Student: The target is a putative single-stranded DNA binding protein from Caulacanthus.

Its sequence is: MNVFIVTCKIISQPRLLRYKKKPLTTVIVLLYNNKTDKPLYHVTASARGKLGAELFHLYKQGDLVIVEGTIEIKKEKIYLNSSYPKNVKTINLKIITIHPTHHILEFKT

The starting nanobody is: QVQLVESGGGLVQPGGSLRLSCAASGFPIYYLEMYWVRQAPGKGPEWLSHMEEYDGTTKYTDSVKGRFTISRDNAKNTLYLQMNSLKPDDTAVYYCVALGLFSPPRIYWGQGTQVTVSS

The predicted pose of the binder on its target:
């Protein structure tokens, strides 16, 4: 199991997908690589249960967070339309823990 | 939810120019792979050009290379297609398409804008 800790920027509104079985919240985040000037990827991040509810209610687009989680990489063929296939690689970040950064106590002045 | 709205189509004489715009909302196009596609009546779609997310690397099909230029303005969240040296064969509905490499991948289509090249 590959678990890592990464700084992410939330770049979409969190979406709550399930309520009765357990909350599942998804969000798009931008992952940063400390070894380059370029962002690595935008990925879908997900959280379940209590953490899913926290992600949905307590975080918003623009937030900078620290995430502990695991990454799944899926290679798939998609069709942009019926006659245009494309091989793509998608990344899902399964969140184990999420924290706001200490540096994000913003002074609103 | 990404929404795409094309504009700038119209009637133009052969040899003329048009600039199409695709105003995007709901997500920054900087993170999307953006395409221009056209479809003439009774024909299959033709994928003309795309711009990759982030660095904006561009690709063109041979039929438009040298005549058409894809570009974007990330501050306005707008994609453009500059079309020069237009020919009657360029007559079609032009669509803006976005691919988001989310999990799962998502594809967004605009409504299209008509371009007619005729004397």
């Amino acid at each position: 199991m590959n678990v890592f800790i990464v700084t992410c920027k939330i770049i979409s509104q969190p979406r709550l997908l399930r309520y009765k079985k357990k909350p599942l919240t998804t969000v798009i985040v931008l992952l940063y690589n400390n070894k380059t000037d370029k962002p690595l990827y935008h990925v879908t991040a997900s959280a379940r249960g209590k953490l899913g509810a926290e992600l949905f209610h307590l975080y918003k687009q623009g937030d900078l967070v620290i995430v502990e989680g695991t990454i799944e990489i899926k290679k798939e063929k998609i069709y942009l339309n019926s006659s245009y296939p494309k091989n793509v690689k998608t990344i899902n970040l399964k969140i184990i823990t999420i924290h706001p950064t200490h540096h994000i106590l913003e002074f609103k002045t | 939810q990404v929404q795409l709205v094309e504009s700038g189509g119209g009637l133009v004489q052969p040899g003329g120019s048009l600039r199409l715009s695709c105003a995007a909302s709901g997500f920054p196009i900087y993170y999307l792979e953006m395409y221009w596609v056209r479809q003439a009546p009774g024909k299959g779609p033709e994928w003309l050009s795309h711009m990759e997310e982030y660095d904006g690397t561009t690709k063109y099909t041979d039929s438009v290379k040298g005549r058409f230029t894809i570009s974007r303005d990330n501050a306005k969240n707008t994609l453009y297609l500059q079309m020069n040296s237009l020919k009657p064969d360029d007559t079609a509905v032009y669509y803006c398409v976005a691919l988001g490499l989310f999990s799962p991948p998502r594809i967004y289509w605009g409504q299209g804008t008509q371009v007619t090249v005729s004397s």

Tutor: Every structure and binding outcome here comes from prediction, and none is measured.

Student: Numbering sequentially along each chain, the binder's Phe102, in CDR3, rests against the target's Ile28 and His42. Suppose we introduce Phe102 to Val. What happens to binding?

Tutor: It probably weakens greatly, and the mutant has no reliable bound model. Valine is hydrophobic too, but it may be too short to cover the surface that the ring reaches. Phe102 stays.

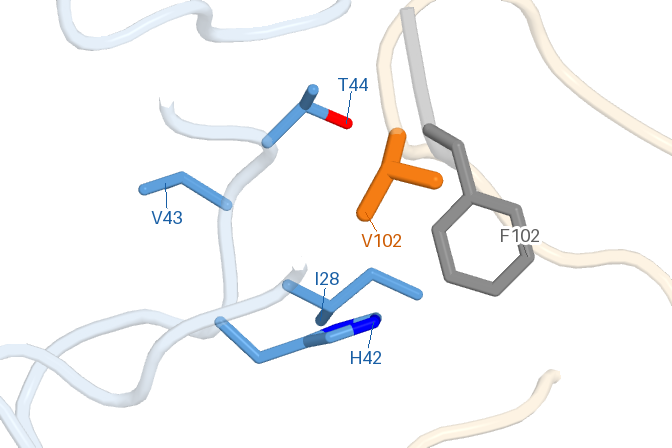
Phe102 to Val, with the old side chain gray, the new one orange, and target residues Ile28, His42, Val43 and Thr44 blue. Dashes in these pictures mark polar contacts in a single prediction; some don't hold up in repeat predictions, and the text doesn't count them.

Student: Next door, Ser103 touches the target's Thr44 and makes a backbone hydrogen bond to it. Summarise the consequence of Ser103 to Gly.

Tutor: Reduced binding is predicted, and the binder's placement becomes uncertain. Glycine can still form backbone hydrogen bonds, but it has no side chain to pack and may loosen the loop. The edit is dropped.

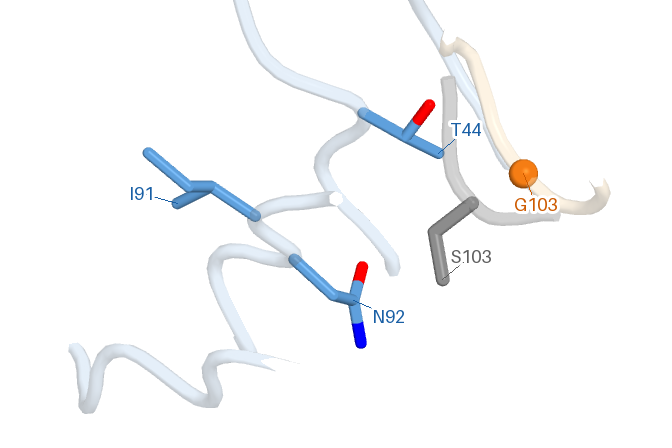
Ser103 to Gly, with target residues Thr44, Ile91 and Asn92.

Student: Identify the impact of pairing Phe102 to Tyr with Ser103 to Gly, where CDR3 meets the target's Ile28, His42 and Thr44.

Tutor: Predicted binding strength decreases, with no dependable structure to inspect. The glycine edit is unfavorable alone, so I can say only that tyrosine does not rescue it. Neither is kept.

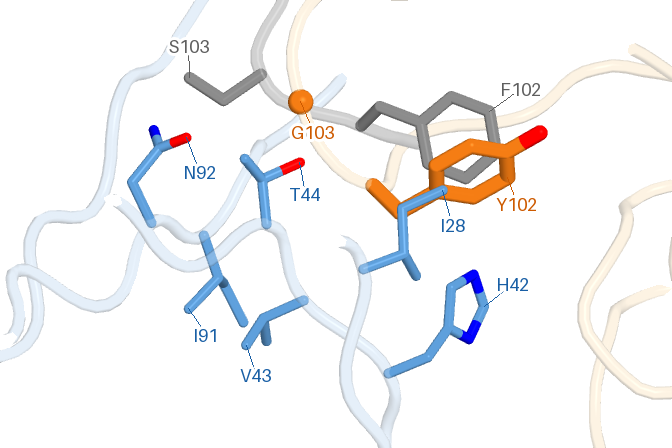
Phe102 to Tyr and Ser103 to Gly, with target residues including Ile28, His42, Thr44 and Asn92.

Student: In CDR2, Tyr54 lies against the target's His42 and hydrogen bonds to both its side chain and its backbone. What is the expected outcome of Tyr54 to Phe, relative to the best design so far?

Tutor: Binding is likely severely impaired, and no convincing complex emerges. Phenylalanine keeps the ring and lacks only the hydroxyl, which suggests that hydrogen bonding to His42 is an important anchor. Tyr54 stays.

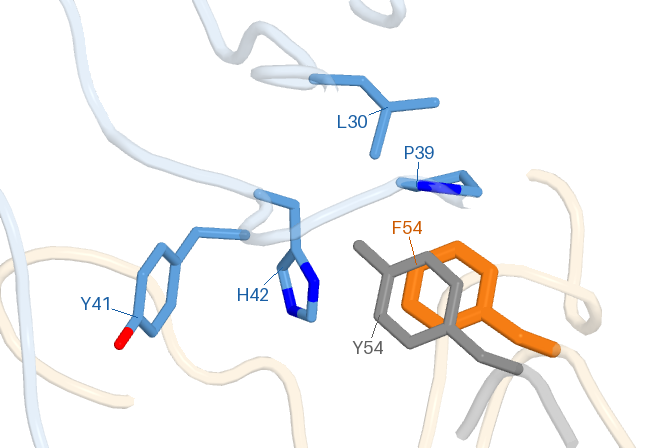
Tyr54 to Phe, with target residues Leu30, Pro39, Tyr41 and His42.

Student: Ile107, in CDR3, contacts the target's Leu80, while Ser103 meets its Thr44. Is a mutant with Ser103 to Gly and Ile107 to Pro a worse binder than the best design so far?

Tutor: Yes, it is predicted to bind far worse, and it cannot be placed with confidence. The drop exceeds that for glycine alone, so proline probably adds harm, perhaps by constraining the backbone and giving up the packing on Leu80. Both edits are discarded.

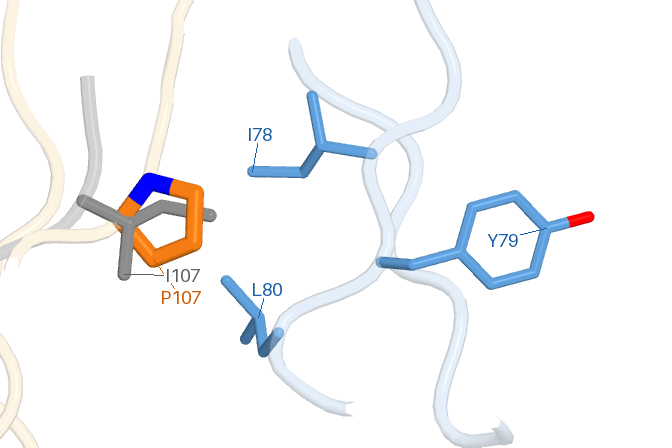
Ile107 to Pro, with target residues Ile78, Tyr79 and Leu80.

Student: Suppose the only edit is Ile107 to Ala, at that same contact with the target's Leu80. What happens?

Tutor: Binding probably weakens sharply. There is no trustworthy pose to explain it, but alanine's methyl group is plausibly too small to replace isoleucine against a hydrophobic leucine. Ile107 stays.

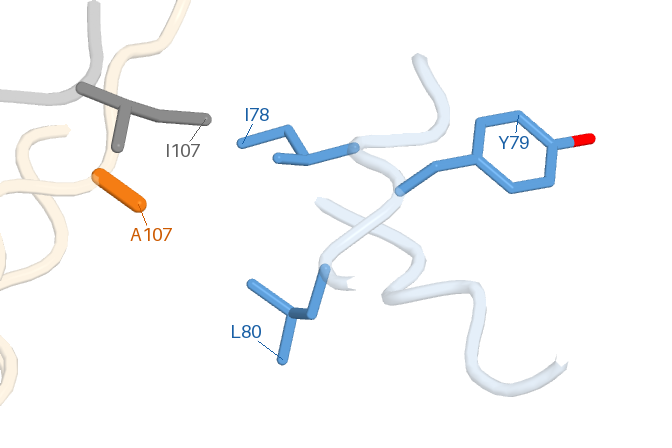
Ile107 to Ala, with target residues Ile78, Tyr79 and Leu80.

Student: Sum up the consequence of combining Ser103 to Gly with Ile107 to Ala, at the contacts with the target's Thr44 and Leu80.

Tutor: Greatly reduced binding is expected, again without a clear bound arrangement. Each edit is unfavorable separately, and nothing suggests that they compensate for each other. The starting nanobody remains the best design so far.

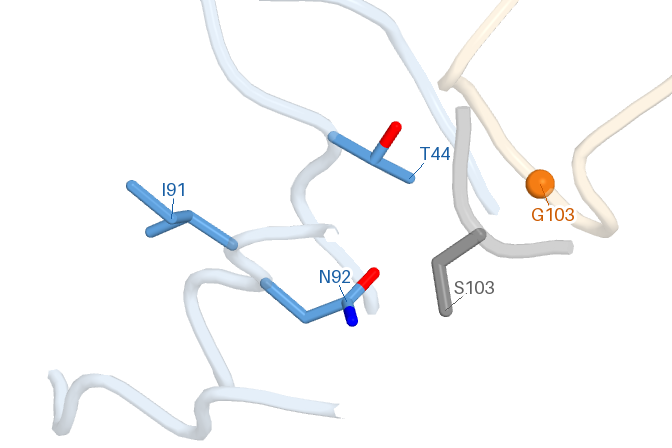
Ser103 to Gly, with target residues Thr44, Ile91 and Asn92.

Student: Glu33, in CDR1, forms a salt bridge with the target's Lys86, and Phe102 covers its Ile28 and His42. What is the impact of Glu33 to Gln together with Phe102 to Gln?

Tutor: Computed binding strength decreases, and the new contacts are uncertain. One edit removes the charge that pairs with lysine, and the other puts a polar amide in place of a ring. Either could be responsible, and neither is kept. The loss is milder than with valine at 102, so losing the ring may not fully explain that earlier result.

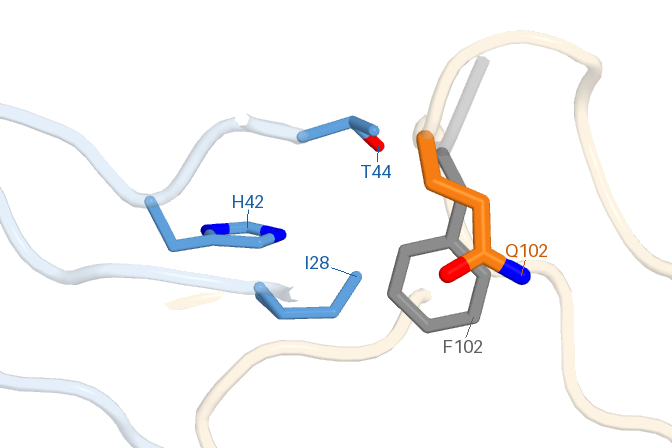
Phe102 to Gln, with target residues Ile28, His42 and Thr44.

Student: Back at the binder's contact with the target's Leu80, report the expected outcome of Ile107 to Tyr.

Tutor: Binding is likely impaired relative to the best design so far. Tyrosine reaches the target's Ile78 and Tyr79 as well as Leu80, and the binder's Pro105 and Trp109 pick up contacts. However, the binder's Leu99 parts from Leu80, and its Trp47 from the target's Asn81. The larger ring seems to gain its contacts at the expense of existing packing, so isoleucine stays.

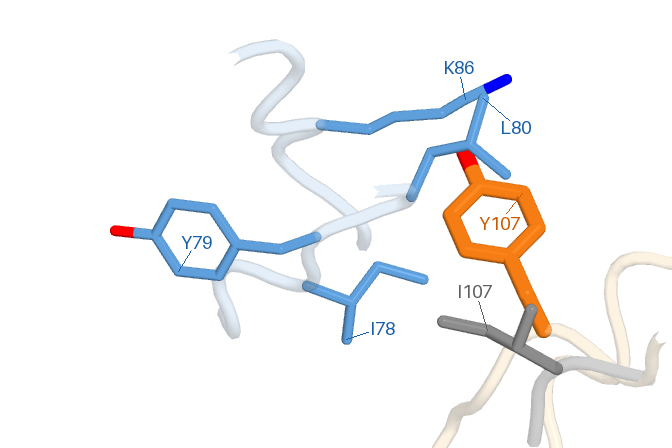
Ile107 to Tyr, with target residues Ile78, Tyr79, Leu80 and Lys86.

Student: Ser103 has that packing and backbone hydrogen bond with the target's Thr44. Is the binder worse after Ser103 to Ala?

Tutor: No, it is predicted to bind better, and this mutant becomes the best design so far. Alanine preserves both interactions with Thr44 and also touches the target's Asn92. The hydroxyl appears dispensable, while a methyl group may supply packing and backbone restraint that glycine lacks.

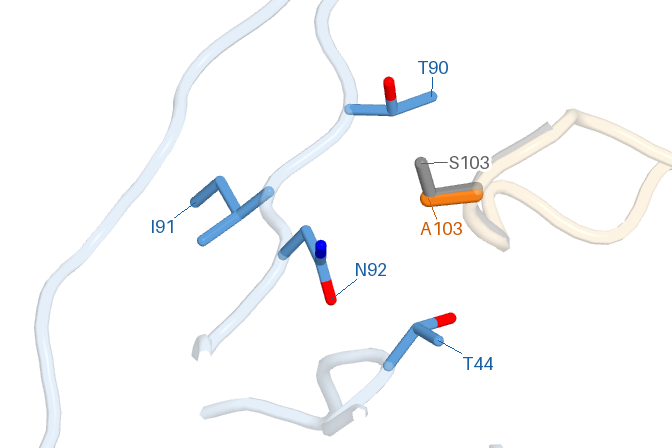
Ser103 to Ala, with target residues Thr44, Thr90, Ile91 and Asn92.

Student: In this design, Tyr35 of CDR1 leans on the target's Leu80 and hydrogen bonds to its Lys86. Suppose we introduce Tyr35 to Arg. What happens?

Tutor: Binding probably becomes much weaker, and the modelled complex is no longer reliable. Arginine would bring a positive charge near Lys86 while taking an aromatic surface away from Leu80, and either could hurt. Tyr35 stays.

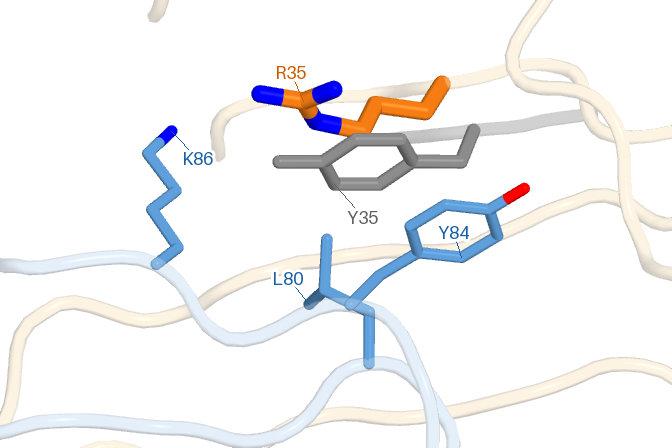
Tyr35 to Arg, with target residues Leu80, Tyr84 and Lys86.

Student: Glu53, in CDR2, has no consistent contact with the target. Summarise the consequence of Glu53 to Leu.

Tutor: Enhanced binding is predicted, so Leu53 is carried forward with Ala103. Leucine only grazes the target's His42, and the binder's Tyr54 loses its packing against that residue. These contacts do not explain the gain, though removing a charge at the edge of the interface might help.

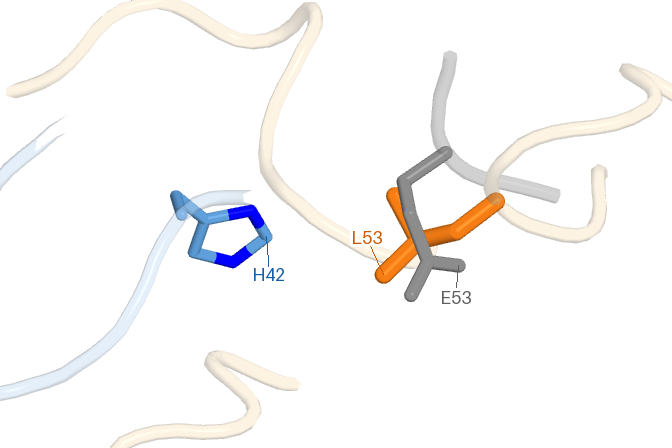
Glu53 to Leu, with target residue His42.

Student: Starting from that light touch on the target's His42, identify the impact of Leu53 to Val.

Tutor: Predicted binding strength is essentially unaffected. Valine makes no lasting target contact, while the binder's Tyr54 settles against His42 again. This fits the idea that losing glutamate matters more than any contact leucine makes. The best design so far keeps Leu53.

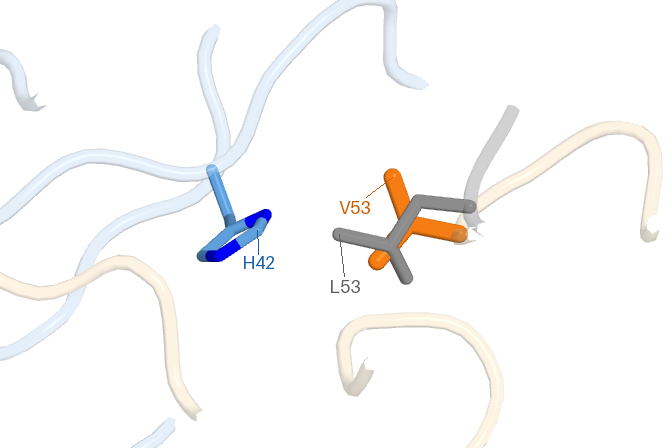
Leu53 to Val, with target residue His42.

Student: Ile107 still sits against the target's Leu80. What outcome is expected for Ile107 to Trp?

Tutor: Binding is likely far poorer than in the best design so far. Tryptophan touches the target's Ile78 and Leu80, but the binder's Tyr35, Trp47 and Leu99 lose their packing on the target's Tyr84, Asn81 and Leu80, respectively. As with tyrosine, a bulky ring appears to disturb its neighbors. The edit is dropped.

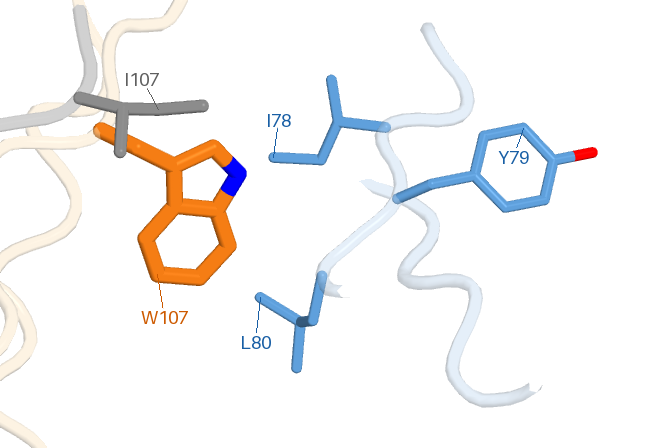
Ile107 to Trp, with target residues Ile78, Tyr79 and Leu80.

Student: At the same contact with the target's Leu80, is the binder worse after Ile107 to Val?

Tutor: No, it is predicted to bind about the same. Valine maintains the Leu80 contact. Like isoleucine, it branches at the beta carbon, right beside the backbone, so it may present a similar compact shape. With no clear gain, Ile107 stays.

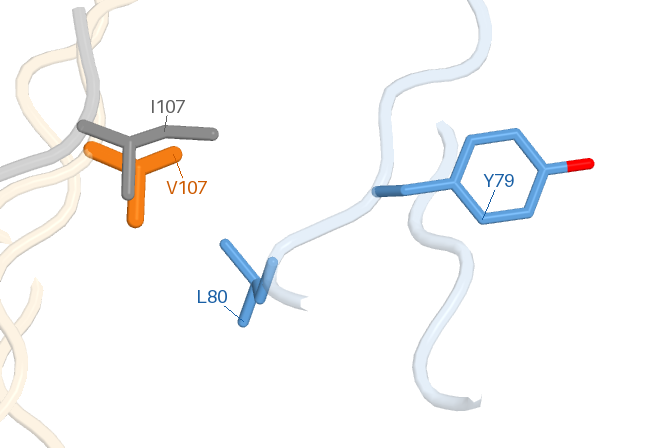
Ile107 to Val, with target residues Tyr79 and Leu80.

Student: Suppose the edit facing the target's Leu80 is Ile107 to Leu instead. What happens then?

Tutor: Binding probably weakens greatly, so isoleucine is retained. Leucine contacts the target's Ile78 and Leu80, while the binder's Tyr35 separates from the target's Tyr84, and Leu99 from Leu80. Leucine is the same size as isoleucine but branches farther out, so shape is the likely issue. The tyrosine, tryptophan and leucine mutants all reach Ile78, and all cost Leu99 its contact with Leu80.

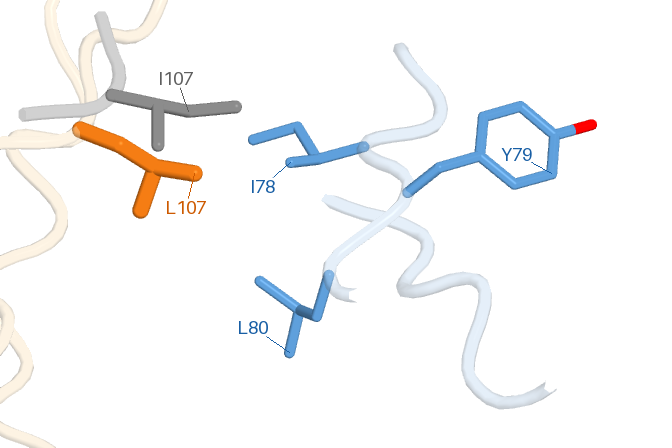
Ile107 to Leu, with target residues Ile78, Tyr79 and Leu80.

Student: Arg106, in CDR3, lies near the target's Arg15, which is also positive. Sum up the consequence of Arg106 to Phe.

Tutor: Greatly reduced binding is predicted, with no credible pose to show why. Removing a like charge is apparently not enough, and this position may suit a flexible, polar side chain better than a hydrophobic ring. The edit is not kept.

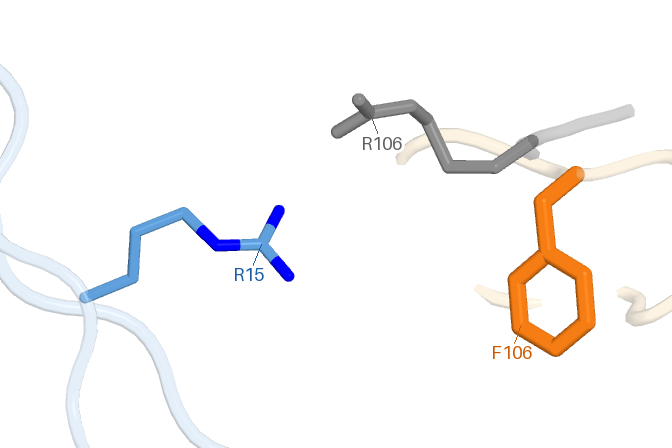
Arg106 to Phe, with target residue Arg15.

Student: The binder's Tyr35 now rests against the target's Leu80 and Tyr84. Identify the impact of Tyr35 to Ile.

Tutor: Modelled binding strength falls steeply. Isoleucine holds on to Leu80 but misses Tyr84. The binder's Leu99 also loses Leu80, and the target's Asn81 packs against framework Pro45 instead of Trp47. Together with the arginine result, this suggests that tyrosine's broad ring supports the whole patch, and it stays.

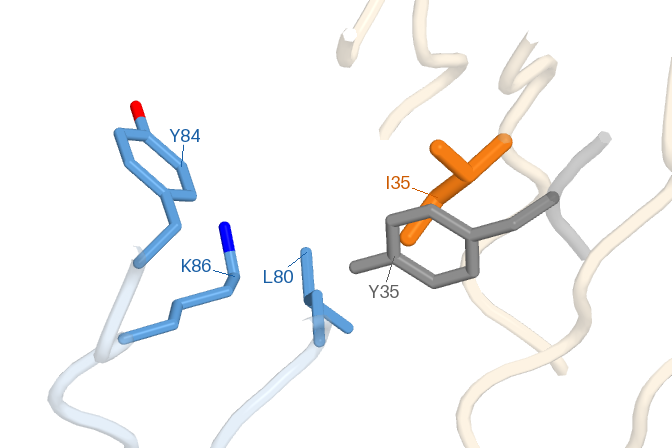
Tyr35 to Ile, with target residues Leu80, Tyr84 and Lys86.

Student: Thr57, in CDR2, makes no stable target contact, and Arg106 remains close to the target's Arg15. Report the expected outcome of Thr57 to Asp with Arg106 to Glu.

Tutor: Binding is likely improved over the best design so far, and both edits are kept. Glu106 forms a salt bridge with Arg15, Asp57 has no persistent partner on the target, and the binder's Tyr54 regains its packing on the target's His42. Turning repulsion into attraction is a plausible reason, but neither edit appears alone, so the credit cannot be assigned.

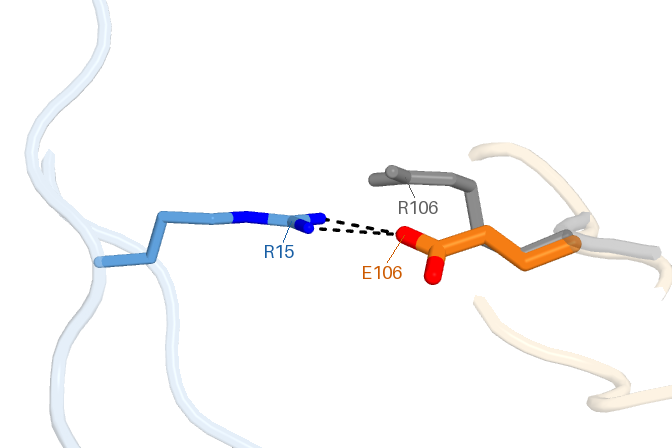
Arg106 to Glu, with target residue Arg15.

Student: Which design comes out best overall?

Tutor: The one carrying Glu53 to Leu, Thr57 to Asp, Ser103 to Ala and Arg106 to Glu. It is predicted to bind far better than the starting nanobody, and its interface is modelled with confidence.

Its sequence is: QVQLVESGGGLVQPGGSLRLSCAASGFPIYYLEMYWVRQAPGKGPEWLSHMELYDGDTKYTDSVKGRFTISRDNAKNTLYLQMNSLKPDDTAVYYCVALGLFAPPEIYWGQGTQVTVSS

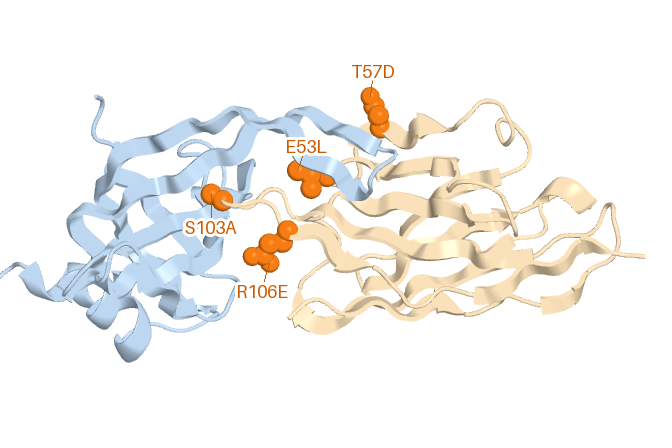
The whole final complex, with the target pale blue, the binder pale orange, and the side chains that differ from the start as orange spheres.

Student: What does this target want from a binder?

Tutor: The predictions favor closely fitted hydrophobic packing on a site made mostly of strands. The target's Leu80 is surrounded by the binder's Tyr35, Trp47, Leu99 and Ile107. Tyrosine is preferred at 35, where it also reaches the target's Tyr84, and a beta-branched isoleucine or valine at 107. On another patch, the binder's aromatic Phe27, Tyr31 and Phe102 cover the target's Ile11, Ile28, Leu30 and His42, though only position 102 is probed by edits.

They also favor matched polar groups: tyrosine at 54 to hydrogen bond with the target's His42, and a small alanine at 103 that packs while keeping the backbone bond to the target's Thr44. The best design sets Glu33 and Glu106 opposite the target's Lys86 and Arg15, although neither salt bridge is tested in isolation. At the rim, position 53 does better with leucine or valine than with glutamate.

The changes they disfavor are phenylalanine at 54 or 106, valine at 102, glycine at 103, and arginine or isoleucine at 35. At 107, they argue against alanine, probably proline, and also leucine or large rings, which touch more of the target but appear to unsettle the packing around its Leu80.